# Mutations in a minibinder against an actinomycete oxidoreductase

The target is a nitroreductase family deazaflavin-dependent oxidoreductase from Actinomycetes.

Target sequence: MTNDRKRPGQATRAFNRFARTLAGKRAMPVWALVHHVGRTSGKAYATPVAVLPAPDAFYVALPWGRGTDWVRNLRAAGGGRMVWKGTTYDVSEPTFVEKAEVLAIADPFRRQVLTRWALSDFLRVRRVPAGRF

Starting binder sequence: SDLEKIKKALKDAVKYAKQKDVEKYFEAAEKFIKLVYEYIRKNGLEVTEDLKKSVLNALLPAALTPQ

Co-folded model of the target and the binder:
Amino acid sequence: MTNDRKRPGQATRAFNRFARTLAGKRAMPVWALVHHVGRTSGKAYATPVAVLPAPDAFYVALPWGRGTDWVRNLRAAGGGRMVWKGTTYDVSEPTFVEKAEVLAIADPFRRQVLTRWALSDFLRVRRVPAGRF
Amino acid sequence: SDLEKIKKALKDAVKYAKQKDVEKYFEAAEKFIKLVYEYIRKNGLEVTEDLKKSVLNALLPAALTPQ
Repeated sequence: MTNDRKRPGQATRAFNRFARTLAGKRAMPVWALVHHVGRTSGKAYATPVAVLPAPDAFYVALPWGRGTDWVRNLRAAGGGRMVWKGTTYDVSEPTFVEKAEVLAIADPFRRQVLTRWALSDFLRVRRVPAGRF
Repeated sequence: SDLEKIKKALKDAVKYAKQKDVEKYFEAAEKFIKLVYEYIRKNGLEVTEDLKKSVLNALLPAALTPQ
């Protein structure tokens, strides 16, 4: 069973080339990175994501929905590693959650942003700084 | 240049998100989107749904993730 490979169109590739120039230094705040391993290939990948952190969790926005490769990889492994603000976290228990759960923990500014964006899919993961036993 | 205007709009969105100014954040975000789509079309390319999601994804960390 061959997974459809993502083949972003020319427009998306052009935008991605431009976006890499924006990230040439870490002048823009605060992408988190998800480190995950391909289910078939065994290759390691790092995917930048937007997160809303909570004390023991990350809530990860899913603009492409629940079926992307990184989401499937993370769920198949039951977790993985995430990097945010220079700290590496062990993450576990990936769980799809409703927008209402994210709104409940968001401050007023973020509630207004989330309400106006047509963004409805979120993943919650538990987080612990890496190196704990 | 077109690319510098796009960069500035994104930097403005980050600035206003840090200030928690919803209306100015969305003004800058909408300008970023408009300029990117204009640039894509100027280069003979189509504004696809996947591009729209990529552009939204570029704006989300500024607003969603605390600094």

All structures and binding outcomes here are computed rather than measured.

## p.Pro61Ala

The predicted binding call for p.Pro61Ala, in the binder's third helix, is a gain over the starting design. Proline rests against target Trp31 and Ala50; alanine keeps both and adds Val30. Nearby, binder Lys53 gains target Pro63, while binder Asn57 loses target Trp31. Proline lacks the amide hydrogen that helical hydrogen bonding needs, so alanine may let the helix sit more regularly on this surface. This candidate becomes the current lead.

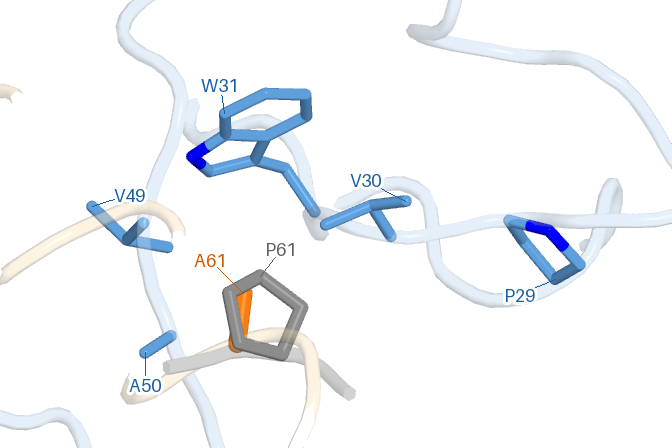
p.Pro61Ala beside target Val30, Trp31 and Ala50, with the old side chain gray, the new one orange and target residues blue. These views use one predicted model apiece and draw its polar contacts as dashes; some don't hold up in repeat predictions, and the text doesn't count them.

## p.Tyr25Trp and p.Asp50Gln

Together, p.Tyr25Trp and p.Asp50Gln are predicted to be neutral for binding. In helix 2, the larger ring keeps target Phe109 and Val113 and reaches Trp117. In helix 3, glutamine touches target Pro8 and Thr12 but gives up aspartate's salt bridge to Arg5 and hydrogen bonds to Thr12 and Trp64. The mutations may offset each other, or each may matter little. Neither is kept.

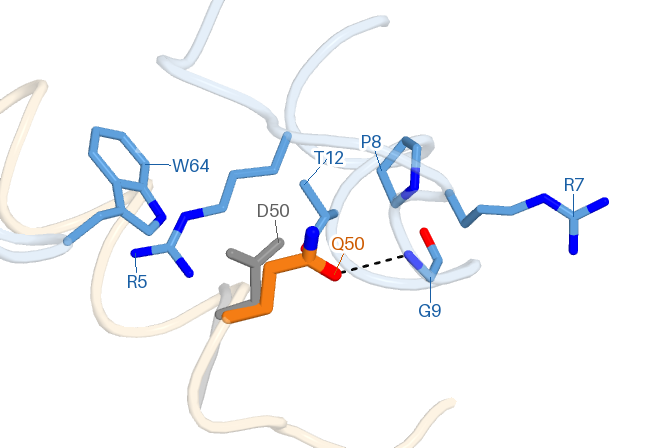
p.Asp50Gln with target Arg5, Pro8, Thr12 and Trp64.

## p.Asp21Ile and p.Glu23Trp

Computed against the current lead, p.Asp21Ile with p.Glu23Trp is strongly negative for binding. Binder Asp21, in the loop before helix 2, only grazes target Phe109, while binder Glu23 in that helix forms a salt bridge with target Arg116. The candidate cannot be placed reliably on the target, so its new contacts are unknown. Tryptophan cannot supply the charge pair, but either mutation could be responsible, and both are dropped.

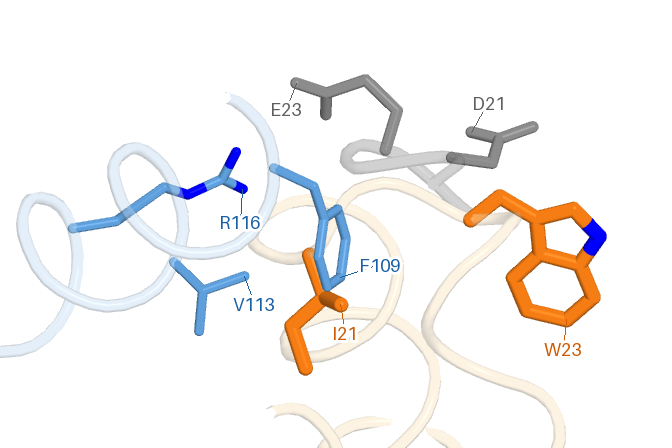
p.Asp21Ile and p.Glu23Trp laid onto the earlier design's pose, near target Phe109, Val113 and Arg116.

## p.Asn57Gln

If the binder undergoes p.Asn57Gln, its complex is expected to form about as readily as the current lead's. Both amides at this helix 3 position hydrogen-bond to the backbone of target Pro48 and lie against Trp64, although the longer one exchanges target Pro63 for Val49. The preserved hydrogen bond may explain the tolerance. Asparagine stays.

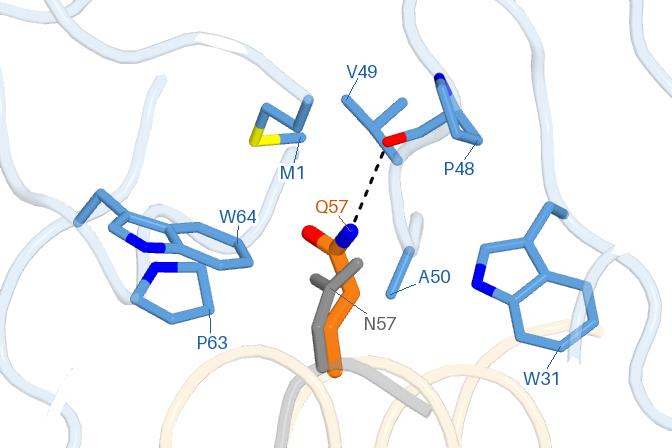
p.Asn57Gln among target Pro48, Val49, Pro63 and Trp64.

## p.Leu56Ile

In the model, the p.Leu56Ile candidate looks like neither a better nor a worse binder than the current lead. Both isomers reach from helix 3 to target Trp117, suggesting that this ring accepts either branching pattern in an aliphatic partner. Leucine is retained.

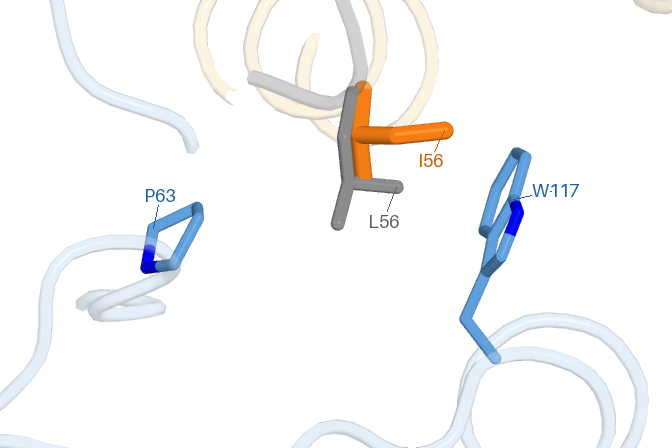
p.Leu56Ile beside target Pro63 and Trp117.

## p.Ala61Leu and p.Ala63Glu

With p.Ala61Leu and p.Ala63Glu, both in helix 3, predicted binding is far looser than for the current lead. Leucine keeps target Trp31 and Ala50 but trades Val30 for Val49. Glutamate forms a salt bridge with target Arg110 and abandons alanine's contacts with Phe109 and Val113. Hydrogen bonds from binder Asn57 to target Pro48 and from the binder's Leu64 backbone to target Arg110 also disappear. Extra bulk or a charge beside a hydrophobic patch may displace the helix, but the effects cannot be separated. The pair is discarded.

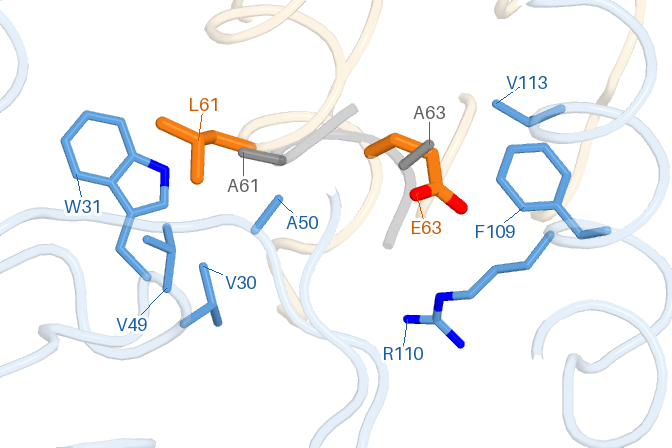
p.Ala61Leu and p.Ala63Glu with target Trp31, Ala50, Phe109, Arg110 and Val113.

## p.Ala63His and p.Pro66Gly

The computed binding call for p.Ala63His with p.Pro66Gly is a loss. Histidine keeps target Phe109 and Val113, adds Arg110 and Leu114, and hydrogen-bonds through its backbone to Arg110. In the binder's tail, glycine loses proline's packing against target Pro53 and Trp84 and merely brushes Arg110. A more flexible tail or a polar ring among nonpolar side chains could account for the result. Neither mutation is carried forward.

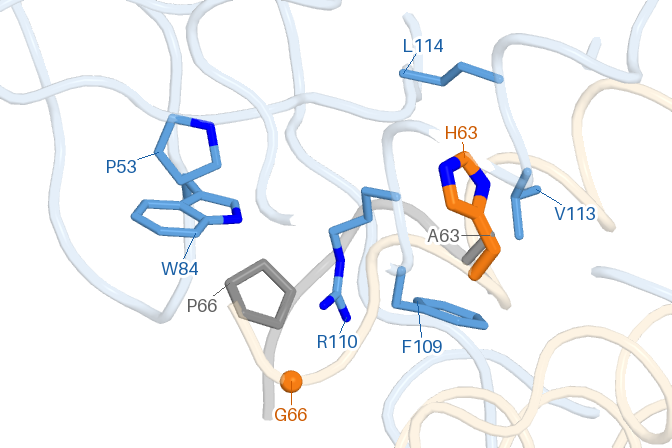
p.Ala63His and p.Pro66Gly with target Pro53, Trp84, Phe109, Arg110 and Leu114.

## p.Asp21Met

The p.Asp21Met mutation is modelled as neutral for binding. Like aspartate, methionine makes only a glancing contact with target Phe109, so the negative charge at this loop position appears dispensable. The current lead stands.

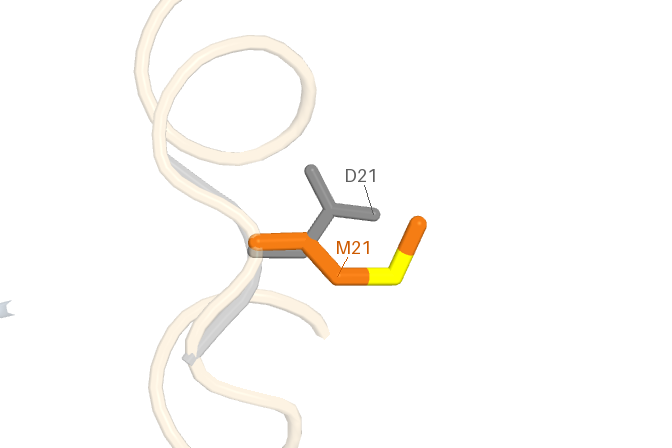
p.Asp21Met, with no target residue close enough to be drawn.

## p.Phe32Tyr

Against the current lead, the computed outcome of p.Phe32Tyr is flat for binding. This helix 2 ring stays on target Phe15 but leaves Phe18, while binder Thr65 gains a backbone-to-backbone hydrogen bond with target Val51. The added hydroxyl seems tolerated without offering an advantage, and phenylalanine stays.

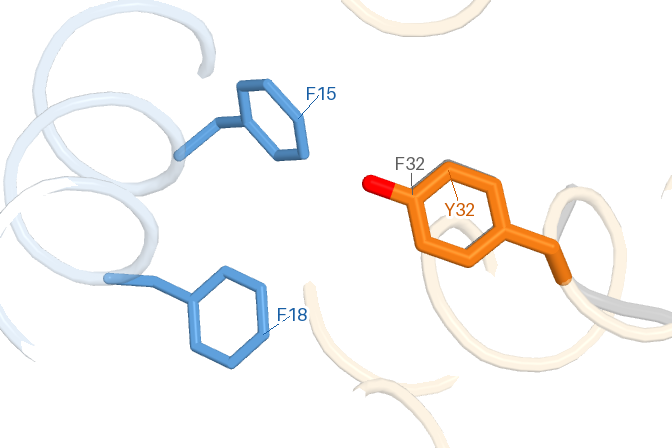
p.Phe32Tyr beside target Phe15 and Phe18.

## p.Asp21Phe

If the binder carries p.Asp21Phe, the complex is predicted to form far less readily. Aspartate's marginal contact with target Phe109 gives way to no stable contact, and binder Asn57 loses its hydrogen bond to the target's Pro48 backbone. The local contacts do not explain so large a loss. Since methionine is tolerated, the rigid ring may disturb the loop in a way that removing the charge does not. The candidate is dropped.

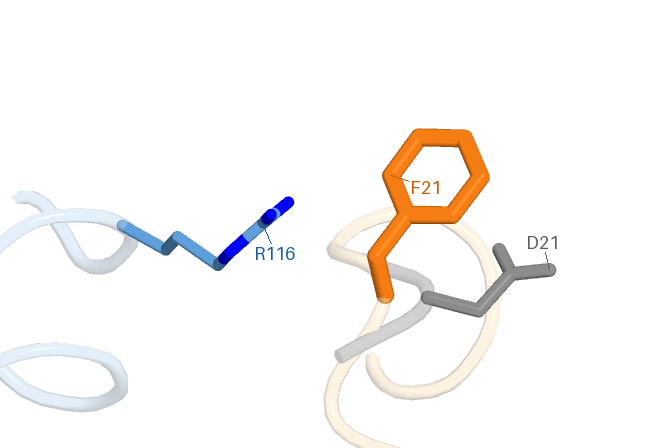
p.Asp21Phe near target Arg116, with the old binder laid onto the new pose.

## p.Ala63Met

The p.Ala63Met candidate looks, by prediction, no better and no worse a binder than the current lead. Methionine retains target Phe109 and Val113, reaches Arg110 and Leu114, and gains a backbone hydrogen bond to Arg110. Among other shifts, binder Lys20 loses its salt bridge to target Asp107, and binder Ala61 leaves target Ala50. A flexible nonpolar chain apparently fits, though losses elsewhere may cancel its added packing. Alanine stays.

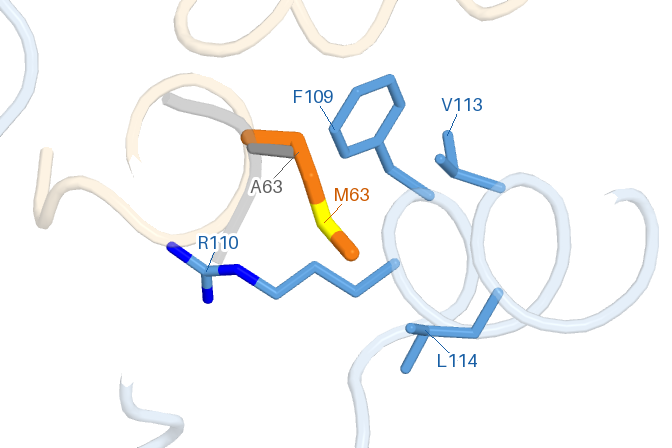
p.Ala63Met among target Phe109, Arg110, Val113 and Leu114.

## p.Asp50Ile and p.Gln67Leu

With p.Asp50Ile and p.Gln67Leu, predicted binding is on par with the current lead. Isoleucine lies against target Lys6 and Thr12, replacing aspartate's polar links to Arg5, Thr12 and Trp64. At the binder's C-terminus, glutamine skims target Lys85, and leucine only skims Lys85 and Arg110. As with the earlier glutamine at position 50, those polar links appear replaceable. Neither mutation is kept.

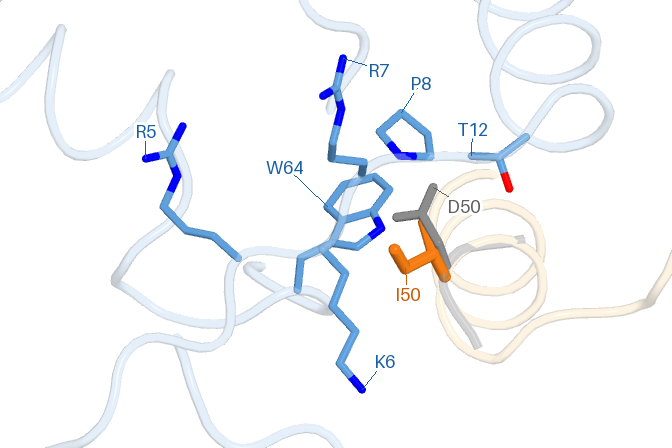
p.Asp50Ile with target Arg5, Lys6, Thr12 and Trp64.

## p.Ile6Ser and p.Leu45Phe

The predicted binding call for p.Ile6Ser with p.Leu45Phe is no change. In helix 1, serine loses isoleucine's contact with target Phe18. In the loop before helix 3, phenylalanine keeps leucine's contact with target Ala11 but not Gln10. These contacts may contribute little, and the current lead is unchanged.

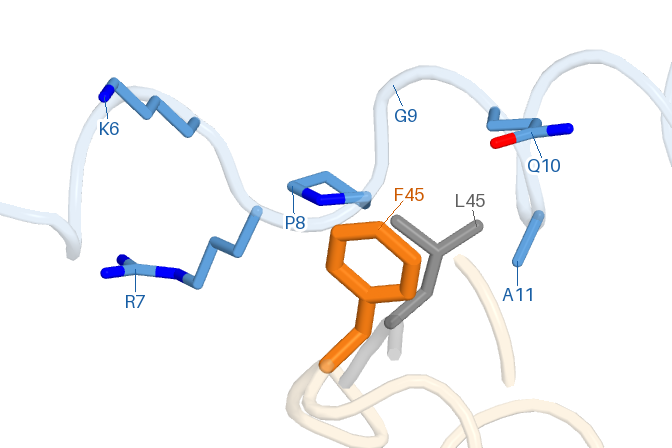
p.Leu45Phe near target Pro8, Gly9, Gln10 and Ala11.

## p.Leu51Asp and p.Pro66Asn

The combination of p.Leu51Asp and p.Pro66Asn is predicted to be favorable for binding. In helix 3, leucine lies against target Ala11 and Phe15 and bonds to Thr12 through its backbone; aspartate gives up that packing and hydrogen-bonds to Thr12 through its side chain. In the tail, asparagine leaves proline's partners, target Pro53 and Trp84, to contact Val30 and hydrogen-bond to its backbone.

Binder Val14 also gains target Val30, and binder Gln67 settles against target Phe109 and Arg110. The new hydrogen bonds and the repositioned tail plausibly outweigh the lost packing, although neither mutation can be credited alone. Both are carried forward in the new current lead.

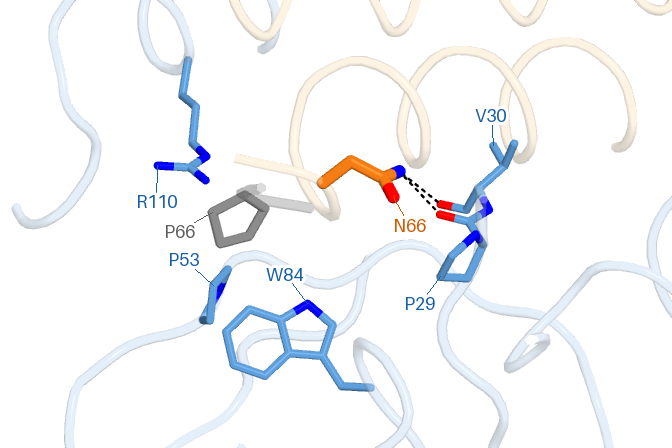
p.Pro66Asn with target Val30, Pro53, Trp84 and Arg110.

## p.Tyr25Phe

Computed against this current lead, p.Tyr25Phe is flat for binding. The ring keeps target Phe109 and Val113 and adds Trp117, while binder Ala63 loses target Phe109. The hydroxyl seems unnecessary on this nonpolar surface, but removing it brings no benefit, so tyrosine stays.

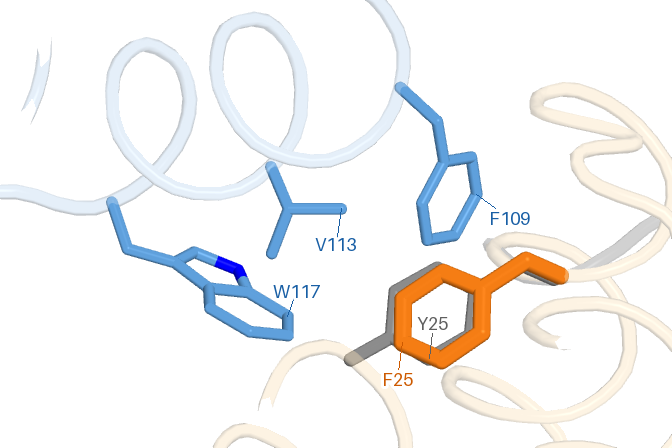
p.Tyr25Phe beside target Phe109, Val113 and Trp117.

## p.Val22Ala

With p.Val22Ala, the complex is expected to form as readily as before. The shorter side chain at the start of helix 2 keeps target Phe109 but no longer reaches Gln112, and binder Gln67 loses target Phe109. These contacts appear to be of minor importance. The mutation is not adopted.

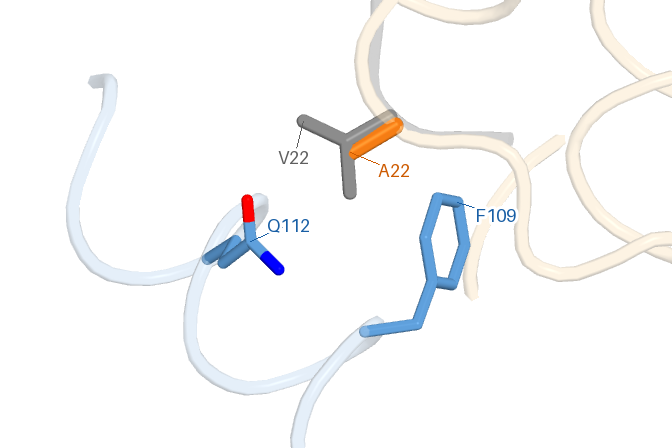
p.Val22Ala beside target Phe109 and Gln112.

## p.Glu46Asp and p.Ala63Tyr

In the model, the candidate with p.Glu46Asp and p.Ala63Tyr looks like a far worse binder than the current lead. The shorter acid, in the loop before helix 3, loses glutamate's salt bridge to target Arg5. Tyrosine keeps target Phe109 and Val113 and adds Leu114, Trp117 and a backbone hydrogen bond to Arg110. However, binder Leu10, Lys53 and Gln67 lose target Val30, Pro63 and Phe109, respectively. The large ring may wedge the surfaces apart, or the lost charge pair may matter. Both mutations are discarded.

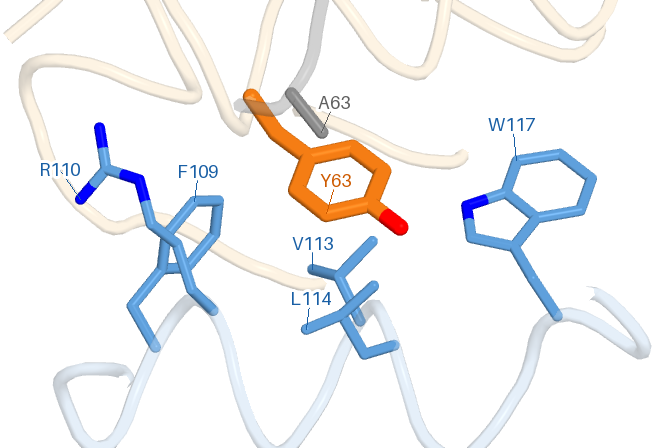
p.Ala63Tyr among target Phe109, Arg110, Val113, Leu114 and Trp117.

## The resulting design

The best design overall carries p.Leu51Asp, p.Pro61Ala and p.Pro66Asn. It is predicted to bind far better than the starting design, and its interface is modelled with confidence.

Final binder sequence: SDLEKIKKALKDAVKYAKQKDVEKYFEAAEKFIKLVYEYIRKNGLEVTEDDKKSVLNALLAAALTNQ

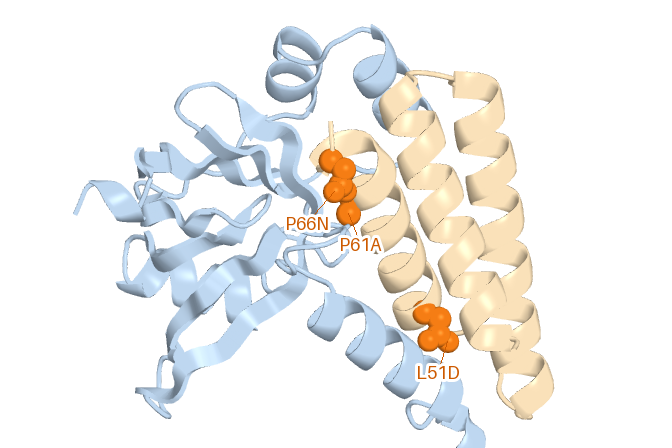
The whole final complex, with the target pale blue, the binder pale orange and side chains that differ from the start as orange spheres.

## What the predictions favor

Binder helix 3 carries much of the interface. The predictions favor alanine over proline at position 61, facing target Val30, Trp31 and Ala50, and accept alanine or methionine at 63, facing target Phe109 and Val113. Binder Leu56, Leu60 and Leu64 supply aliphatic packing around target Leu114, Trp117 and Leu119. From helix 2, aromatic residues at 25 and 26 cover target Phe109, Val113 and Trp117.

Polar side chains are favored where they find hydrogen-bond partners: an amide at binder 57 for the target's Pro48 backbone and, tested as a pair, binder Asp51 and Asn66 for target Thr12 and Val30. Binder Thr65 bonds to the target's Val51 backbone, while binder Lys20 and Glu46 pair with target Asp107 and Arg5.

The predictions disfavor phenylalanine at binder position 21, despite its minimal contact with the target. With less certainty, because they come from paired mutations, they also argue against a charge or ring at 63, leucine at 61, glycine at 66, isoleucine at 21, tryptophan at 23 and aspartate at 46. Larger side chains bring no predicted gain in these candidates, even when they touch more of the target; the favored binder has a closely seated helix flanked by well-placed hydrogen bonds.